# Fitting a nanobody to a Chloroflexota peptidase

The starting design is a 113-residue nanobody that sits against a helix and neighboring loops of its target, a peptidase from Chloroflexota. Every structure and binding outcome here is computed rather than measured.

Target sequence: MKIPKAFREAMLSHAIENYPNECCGVLSGMDNIATYHYPMENAASSPFRYEFEGKEHIKVIKSIEEHNWDVLCIYHSHTGSEARLSDTDLRLITYPDSYYLIISLKDSDNPDIRAYKVEELTEWTSEAPATYGNPIEEPIDWI

Starting nanobody: QVQLQESGGGLVQAGGSLRLSCAASGNVSRIYIMGWYRQAPGKEREFVAAITRFGSTDYADSVKGRFTISRDNAKNTVYLQMNSLKPEDTAVYYCASLGNRYWGQGTQVTVSS

Structure prediction before any mutation:
Amino acid sequence: MKIPKAFREAMLSHAIENYPNECCGVLSGMDNIATYHYPMENAASSPFRYEFEGKEHIKVIKSIEEHNWDVLCIYHSHTGSEARLSDTDLRLITYPDSYYLIISLKDSDNPDIRAYKVEELTEWTSEAPATYGNPIEEPIDWI
Amino acid sequence: QVQLQESGGGLVQAGGSLRLSCAASGNVSRIYIMGWYRQAPGKEREFVAAITRFGSTDYADSVKGRFTISRDNAKNTVYLQMNSLKPEDTAVYYCASLGNRYWGQGTQVTVSS
Repeated sequence: MKIPKAFREAMLSHAIENYPNECCGVLSGMDNIATYHYPMENAASSPFRYEFEGKEHIKVIKSIEEHNWDVLCIYHSHTGSEARLSDTDLRLITYPDSYYLIISLKDSDNPDIRAYKVEELTEWTSEAPATYGNPIEEPIDWI
Repeated sequence: QVQLQESGGGLVQAGGSLRLSCAASGNVSRIYIMGWYRQAPGKEREFVAAITRFGSTDYADSVKGRFTISRDNAKNTVYLQMNSLKPEDTAVYYCASLGNRYWGQGTQVTVSS
């Protein structure tokens, strides 16, 4: 996927400004290219997890729908751990087709940003929830 | 694929009530935010209401206090309770799965004066 360098810097600034709490947000996209950066409130107000504030979440998705964009990326920061999805992150997947970007501030002098796709092992049914396999790291093309 | 099926539209007198339903089927794991849009003849489609999987809601100002959106996650169904209906509420009402752009076929609501 392709992401403007300006969005990389904006996400890093967002993560640093929220430290020691996790930050979160969305990138919209079209044709696998990021189109807009939506920094969002972490309703959990926690250094260990994130949660989108519900009304803001609706408003962001409305904006994306009105532009005919996709929900390209869901991002959040880790303040003391590596840039990889935790078991908690996997259980809380809200957009199974989006990329998941993790910004690690474990080394604040050398922030690490990694992207993942999460394979859905089973689809949700009326009898059972979906299950997700191991995340697959995907390349980011900073443009 | 997700299919969305609306029901409950019809003709009602001003001041009356209707309850719209939208049942989702198929790959429902792609459904996080469900909602309603409406389109009157000669007008652009406008947002009415939305609800997240966890119950957070948002409403257009024109319907706030009169319409209530609710969700039954066990049935993958969203309801729009429309009270104190006005002639300007006359439109085709579309169910949507926001964020992944699934749309229902629409149901007509007509409010007579």

Numbering runs sequentially along each chain, not by an antibody scheme. Peptidase residues are marked as the target's; all others belong to the nanobody, whose binding loops are CDR1, CDR2 and CDR3.

Ile33, Ala50 and Thr52 gather around Ile58 of the target helix, while Asp58 forms salt bridges with target Lys59 and Lys62. Tyr32 rests against target His57 and Thr94. Arg30 pairs with target Asp97, and Arg101 with target Asp70.

Each mutant is built from, and compared with, the best design so far, called the parent sequence.

## The binding loops and the target helix

Problem: What is your verdict on isoleucine in place of Val28 and phenylalanine in place of Leu98: a help to predicted binding, a hindrance, or neither?

Solution: Neither, really, so the parent sequence stays. In CDR1, Ile28 reaches target Trp124, where valine had no stable partner. In CDR3, Phe98 only grazes target Ile61 and Glu65, as leucine did. An added contact need not improve a design.

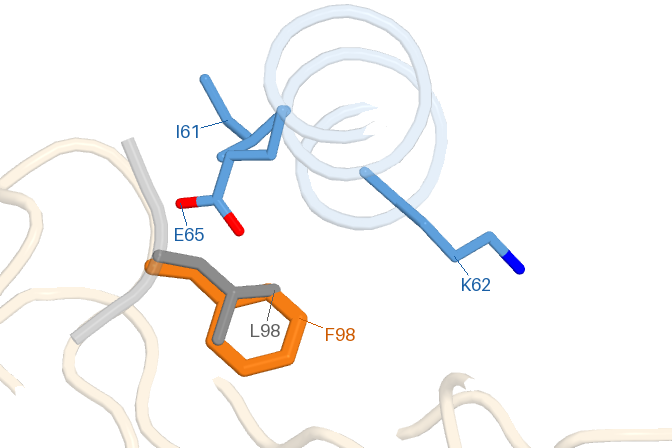
Phenylalanine in place of Leu98 near target Ile61, Lys62 and Glu65, with the old side chain gray, the new one orange and target residues blue. In every panel, a dashed line is a polar contact in that particular model; the description keeps to bonds found in a majority of the models.

Problem: Is the mutant with glutamate in place of Asp58 predicted to bind worse than the parent sequence?

Solution: No, it is predicted to bind better, and the swap is kept. The CDR2 aspartate touched target Ile58 and bridged to target Lys59 and Lys62. Glutamate lies along target Lys55, Ile58 and Lys59, forming a salt bridge with the first. Its extra methylene probably improves packing while preserving a charge suited to this lysine-rich helix.

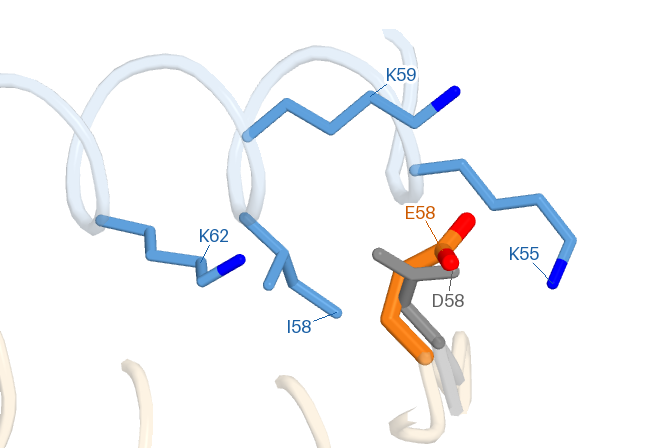
Glutamate in place of Asp58, with target Lys55, Ile58, Lys59 and Lys62.

Problem: Is modelled affinity lower or higher with serine in place of Asn27 and tyrosine in place of Arg30?

Solution: Lower, so both CDR1 swaps are dropped. In the parent sequence, Asn27 hydrogen-bonds to target Glu120, and Arg30 meets target Pro96 and Asp97. Ser27 merely brushes target Trp124, and Tyr30 finds no lasting partner. Losing the arginine's salt bridge is a plausible cost, though either swap could contribute.

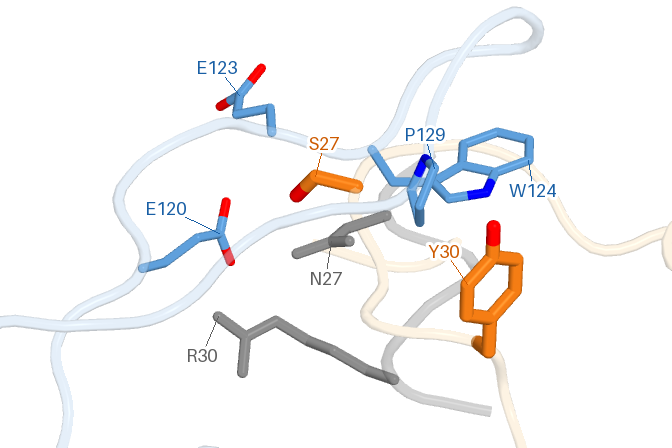
Tyrosine in place of Arg30 and serine in place of Asn27, with the old binder overlaid on the new pose beside target Glu120, Glu123, Trp124 and Pro129.

## CDR3 and CDR1

Problem: Would tyrosine in place of Leu98 hurt the nanobody's predicted grip?

Solution: Yes, modelled binding weakens greatly, and leucine stays. Leucine skimmed target Ile61; tyrosine makes no consistent contact. So small a loss hardly explains the outcome. Since phenylalanine was tolerated in an earlier pair, the hydroxyl may be more troublesome than the ring.

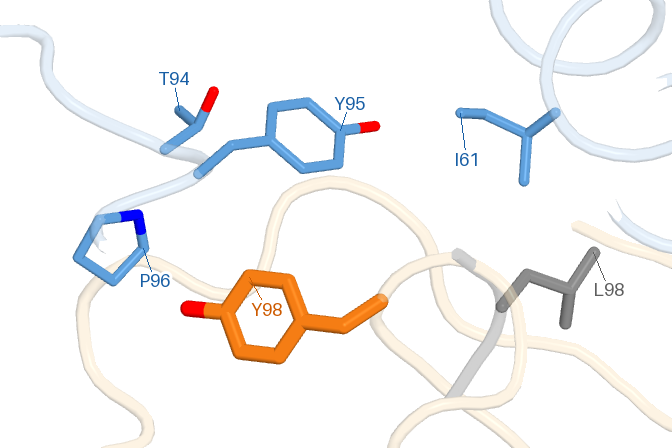
Tyrosine in place of Leu98, with target Ile61, Thr94, Tyr95 and Pro96.

Problem: Are valine in place of Ile31 and lysine in place of Arg101 a help, a hindrance, or neither for predicted binding?

Solution: A help, and both join the parent sequence. Neither residue at position 31 holds a target contact. Lys101 preserves arginine's salt bridge to target Asp70 and its hydrogen bond to the backbone of target Trp69. It also hydrogen-bonds to target Asn68, whose backbone arginine engaged. Elsewhere, framework Tyr37 gains a hydrogen bond to target Glu66 and Leu98 meets target Lys62, while Ala50 eases off target Ile58. The interface may be settling more favorably, but neither swap can be credited alone.

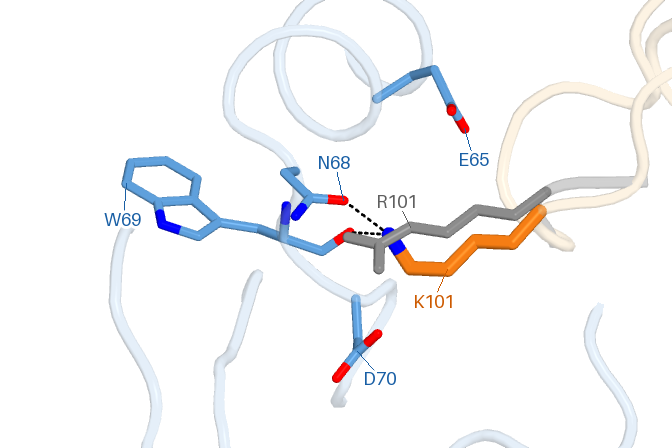
Lysine in place of Arg101, with target Glu65, Asn68, Trp69 and Asp70.

Problem: With lysine in place of Tyr32 and valine in place of Leu98, is the mutant expected to bind worse?

Solution: Yes, far worse, and it is discarded. Lys32 still touches target His57 and Thr94, while position 98 moves from target Lys62 to target Ile61. Tyr37 switches its hydrogen bond from target Glu66 to target Glu65, and Lys101 loses its bond to target Asn68. A flexible, charged chain may replace a flat ring poorly, although valine could share the blame.

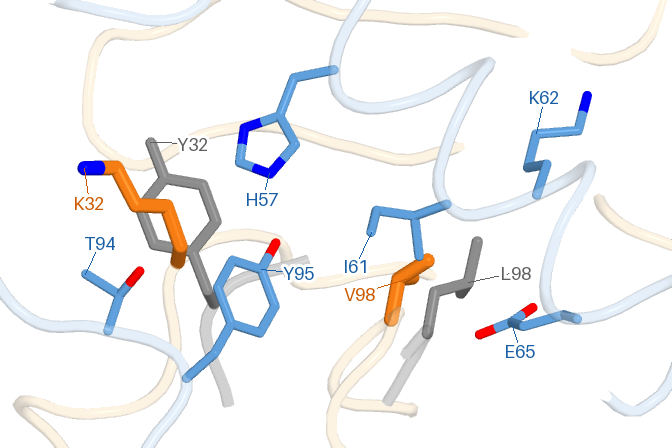
Lysine in place of Tyr32 and valine in place of Leu98, with target His57, Ile61, Lys62, Glu65, Thr94 and Tyr95.

Problem: Is computed affinity lower or higher with threonine in place of Arg30 and isoleucine in place of Leu98?

Solution: Lower, so neither is kept. Short, neutral Thr30 retains contact with target Pro96 but cannot form the salt bridge to target Asp97. Ile98 trades target Lys62 for target Ile61 and Glu65, and the hydrogen bonds to target Glu66 and Asn68 disappear. New CDR2 contacts from Ala50 and Thr52 apparently fail to compensate.

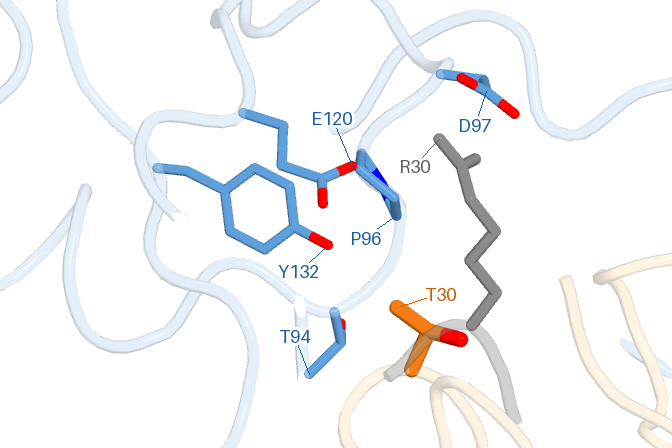
Threonine in place of Arg30, with target Thr94, Pro96, Asp97, Glu120 and Tyr132.

Problem: Would tyrosine in place of Asn27 loosen the modelled hold on the target?

Solution: Yes, predicted binding weakens, and asparagine stays. Asn27 only brushed target Glu120 and Trp124, whereas tyrosine lies against target Glu120 and Glu123. However, Tyr37 loses target Glu66 and Leu98 loses target Lys62. The local gain seems to come at the expense of the fit along the helix.

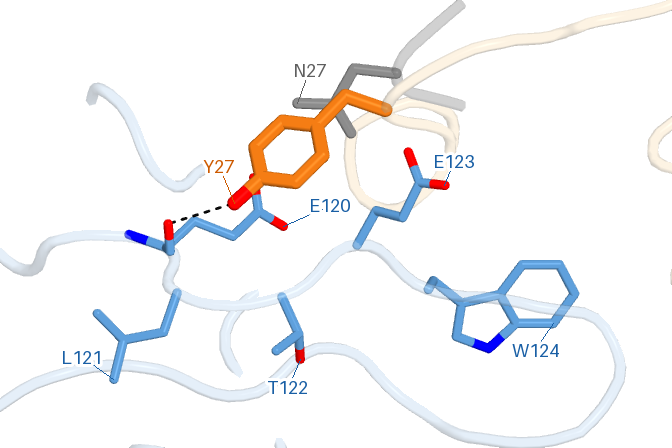
Tyrosine in place of Asn27, with target Glu120 through Trp124.

## CDR2 and the target's loops

Problem: How would you judge phenylalanine in place of Thr57 with asparagine in place of Leu98: help, hindrance, or neither?

Solution: A hindrance to predicted binding, so the parent sequence stands. Position 57 keeps its hydrogen bond to target Lys55, which uses the backbone. Polar Asn98 leaves target Lys62 and only skims target Thr94 and Tyr95. The nanobody shifts, gaining a salt bridge from Arg45 to target Glu65 but losing Arg30's bridge to target Asp97 and Tyr37's hold on target Glu66. Either swap might drive the movement.

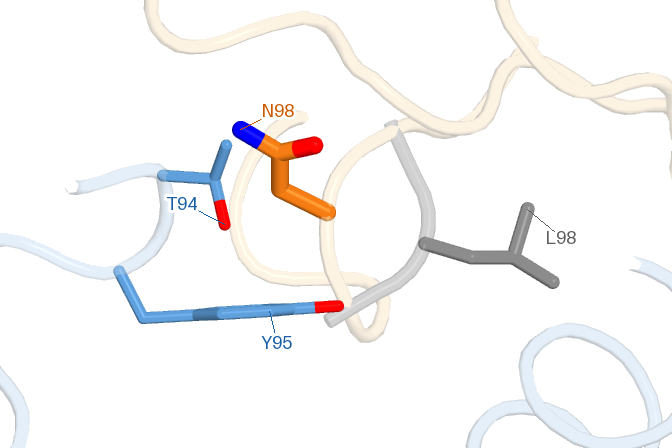
Asparagine in place of Leu98, with the old binder overlaid on the new pose beside target Thr94 and Tyr95.

Problem: Is a mutant with lysine in place of both Arg30 and Tyr32 a worse predicted binder than the parent sequence?

Solution: Yes, worse, and it is set aside. Lys30 reproduces arginine's contact with target Pro96 and salt bridge to target Asp97. Lys32 keeps target Thr94 but loses target His57, while Thr52 gains target Gly54. Suspicion falls on the missing aromatic ring, though the pair does not isolate it.

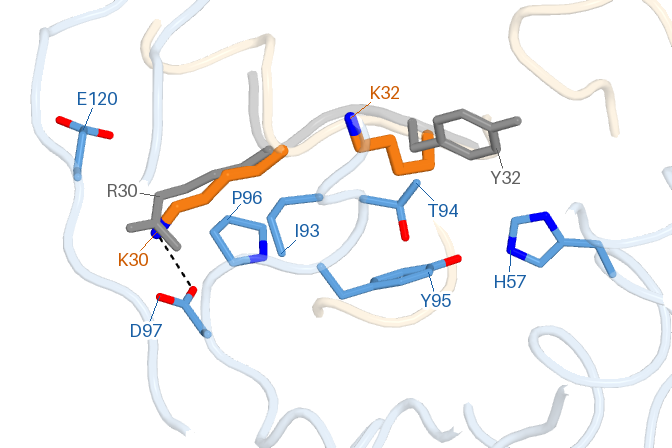
Lysine in place of Arg30 and Tyr32, with target His57, Ile93 through Asp97, and Glu120.

Problem: Does predicted affinity end up lower or higher with phenylalanine in place of Ser29 and lysine in place of Arg53?

Solution: Higher, and both swaps carry forward. Ser29 hydrogen-bonded to target Tyr132; Phe29 instead lies across the target loop at Glu127, Ala128 and Pro129. Position 53, in CDR2, has no stable contact before or after. Alanine and proline offer a ring nonpolar surface, which may outweigh the lost hydrogen bonds, including those to target Glu65 and Asn68. A contribution from Lys53 remains possible.

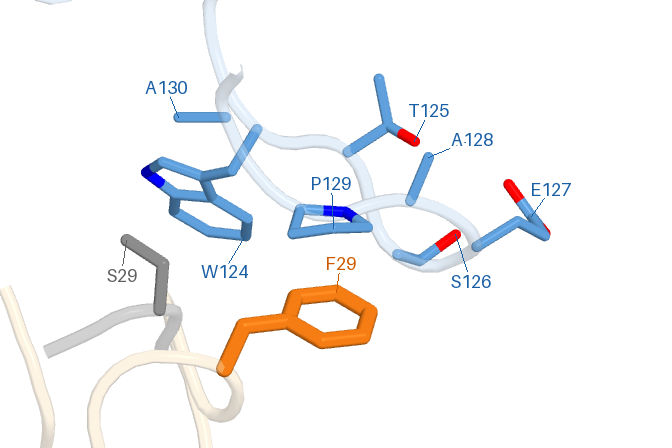
Phenylalanine in place of Ser29, with target Trp124 through Ala130.

Problem: Would isoleucine in place of Gly26 and valine in place of Asn100 hurt the expected grip?

Solution: Yes, computed binding falls sharply, and neither is retained. Ile26 presses on target Trp124, which glycine only grazed, while position 100 exchanges a faint contact with target Tyr95 for one with target Glu65. The nanobody repositions and Phe29 leaves its patch on the target loop, probably a costly trade.

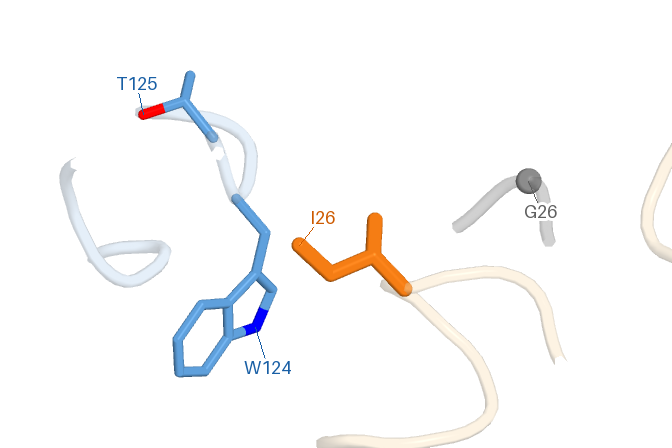
Isoleucine in place of Gly26, with the old binder overlaid on the new pose beside target Trp124 and Thr125.

## Around target His57 and Ile58

Problem: Is proline in place of Thr57 a help, a hindrance, or neither for modelled binding?

Solution: A hindrance, so threonine remains. The backbone hydrogen bond to target Lys55 survives, but neighboring Glu58 no longer lies against that lysine. Ala50 regains target Ile58, and Gly99 its backbone bond to target Glu65. The contacts give no clear explanation, though proline's rigidity may constrain CDR2.

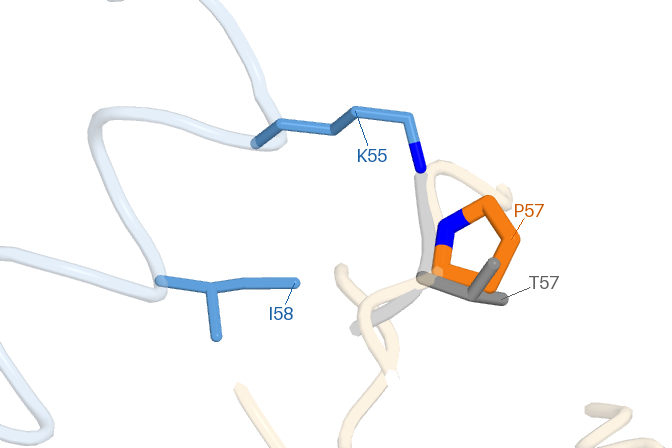
Proline in place of Thr57, with target Lys55 and Ile58.

Problem: Is predicted binding worse with tryptophan in place of Asn27 and glutamate in place of Tyr32?

Solution: Yes, much worse, and both are dropped. Asn27 rested on target Trp124, but the bulkier tryptophan finds no regular partner. Glu32 still meets target His57 and Thr94. Phe29 slips from its patch onto target Trp124, and Arg30 gains a salt bridge to target Glu120. Together the swaps seem to rearrange CDR1 unfavorably.

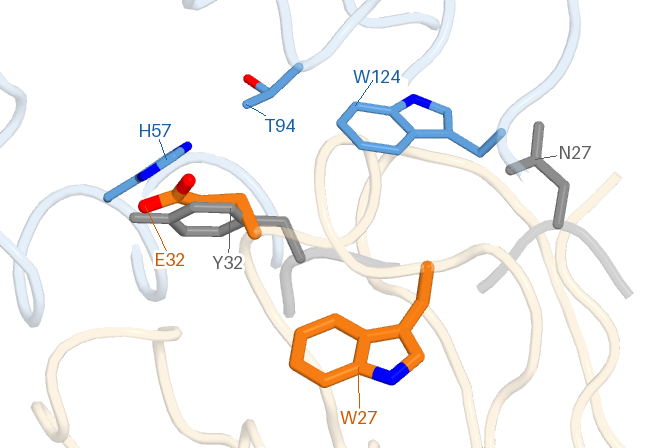
Glutamate in place of Tyr32 and tryptophan in place of Asn27, with target His57, Thr94 and Trp124.

Problem: Is expected affinity lower or higher with proline in place of Ala50?

Solution: Far lower, so alanine stays. Proline sits against target Ile58, which alanine scarcely reached, but the whole nanobody moves. Phe54 gains target Glu51 and Gly99 bonds to target Glu65, while Phe29 loses its loop patch. Proline may distort the base of CDR2, with effects reaching across the interface.

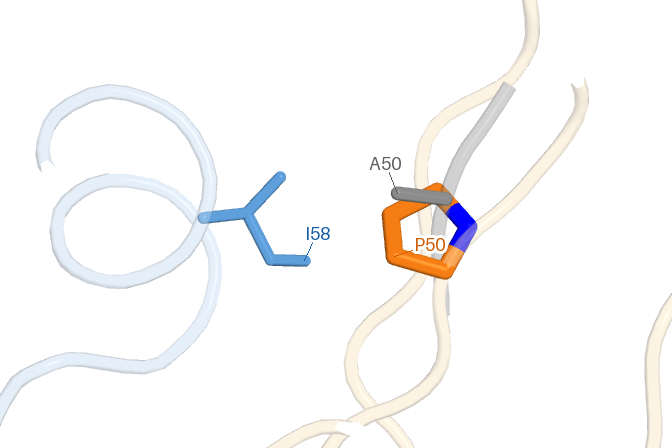
Proline in place of Ala50, with target Ile58.

## The whole interface

The best design carries Phe29, Val31, Lys53, Glu58 and Lys101. It is predicted to bind far better than the starting nanobody, and its interface is modelled with confidence.

Final sequence: QVQLQESGGGLVQAGGSLRLSCAASGNVFRVYIMGWYRQAPGKEREFVAAITKFGSTEYADSVKGRFTISRDNAKNTVYLQMNSLKPEDTAVYYCASLGNKYWGQGTQVTVSS

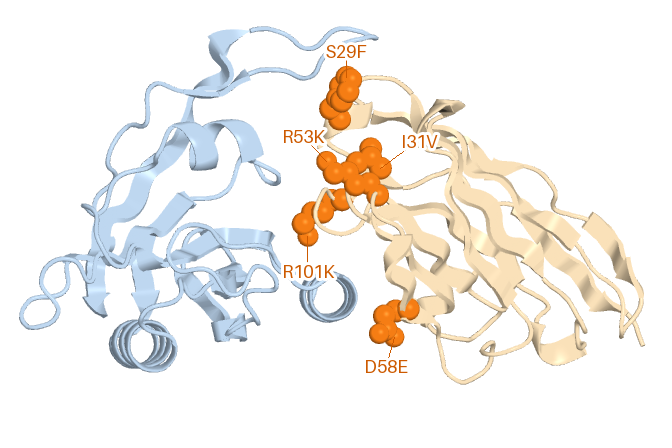
The final complex, with the target pale blue, the nanobody pale orange and side chains that differ from the start as orange spheres.

Along the target helix, the predictions favor nonpolar packing bordered by complementary charge. Ile33 covers target His57, Ile58 and Ile61, while Phe47 and Leu98 meet target Lys62, and Tyr37 and Trp103 rest on target Glu66 and Glu65, respectively. Position 58 prefers glutamate to aspartate, the only gain traced to a single swap; in the final model its salt bridge goes to target Lys59.

Around the helix, the favored designs have positive side chains at positions 30 and 101, facing target Asp97 and Asp70. They also have aromatic rings at position 32, against target His57 and Thr94, and position 29, against target Glu127 through Pro129.

The predictions disfavor proline at positions 50 and 57, large aromatics at 27, and tyrosine at 98. Paired swaps also caution against charging position 32 or neutralizing position 30. More broadly, they favor preserving how the nanobody sits over adding a local contact that dislodges others.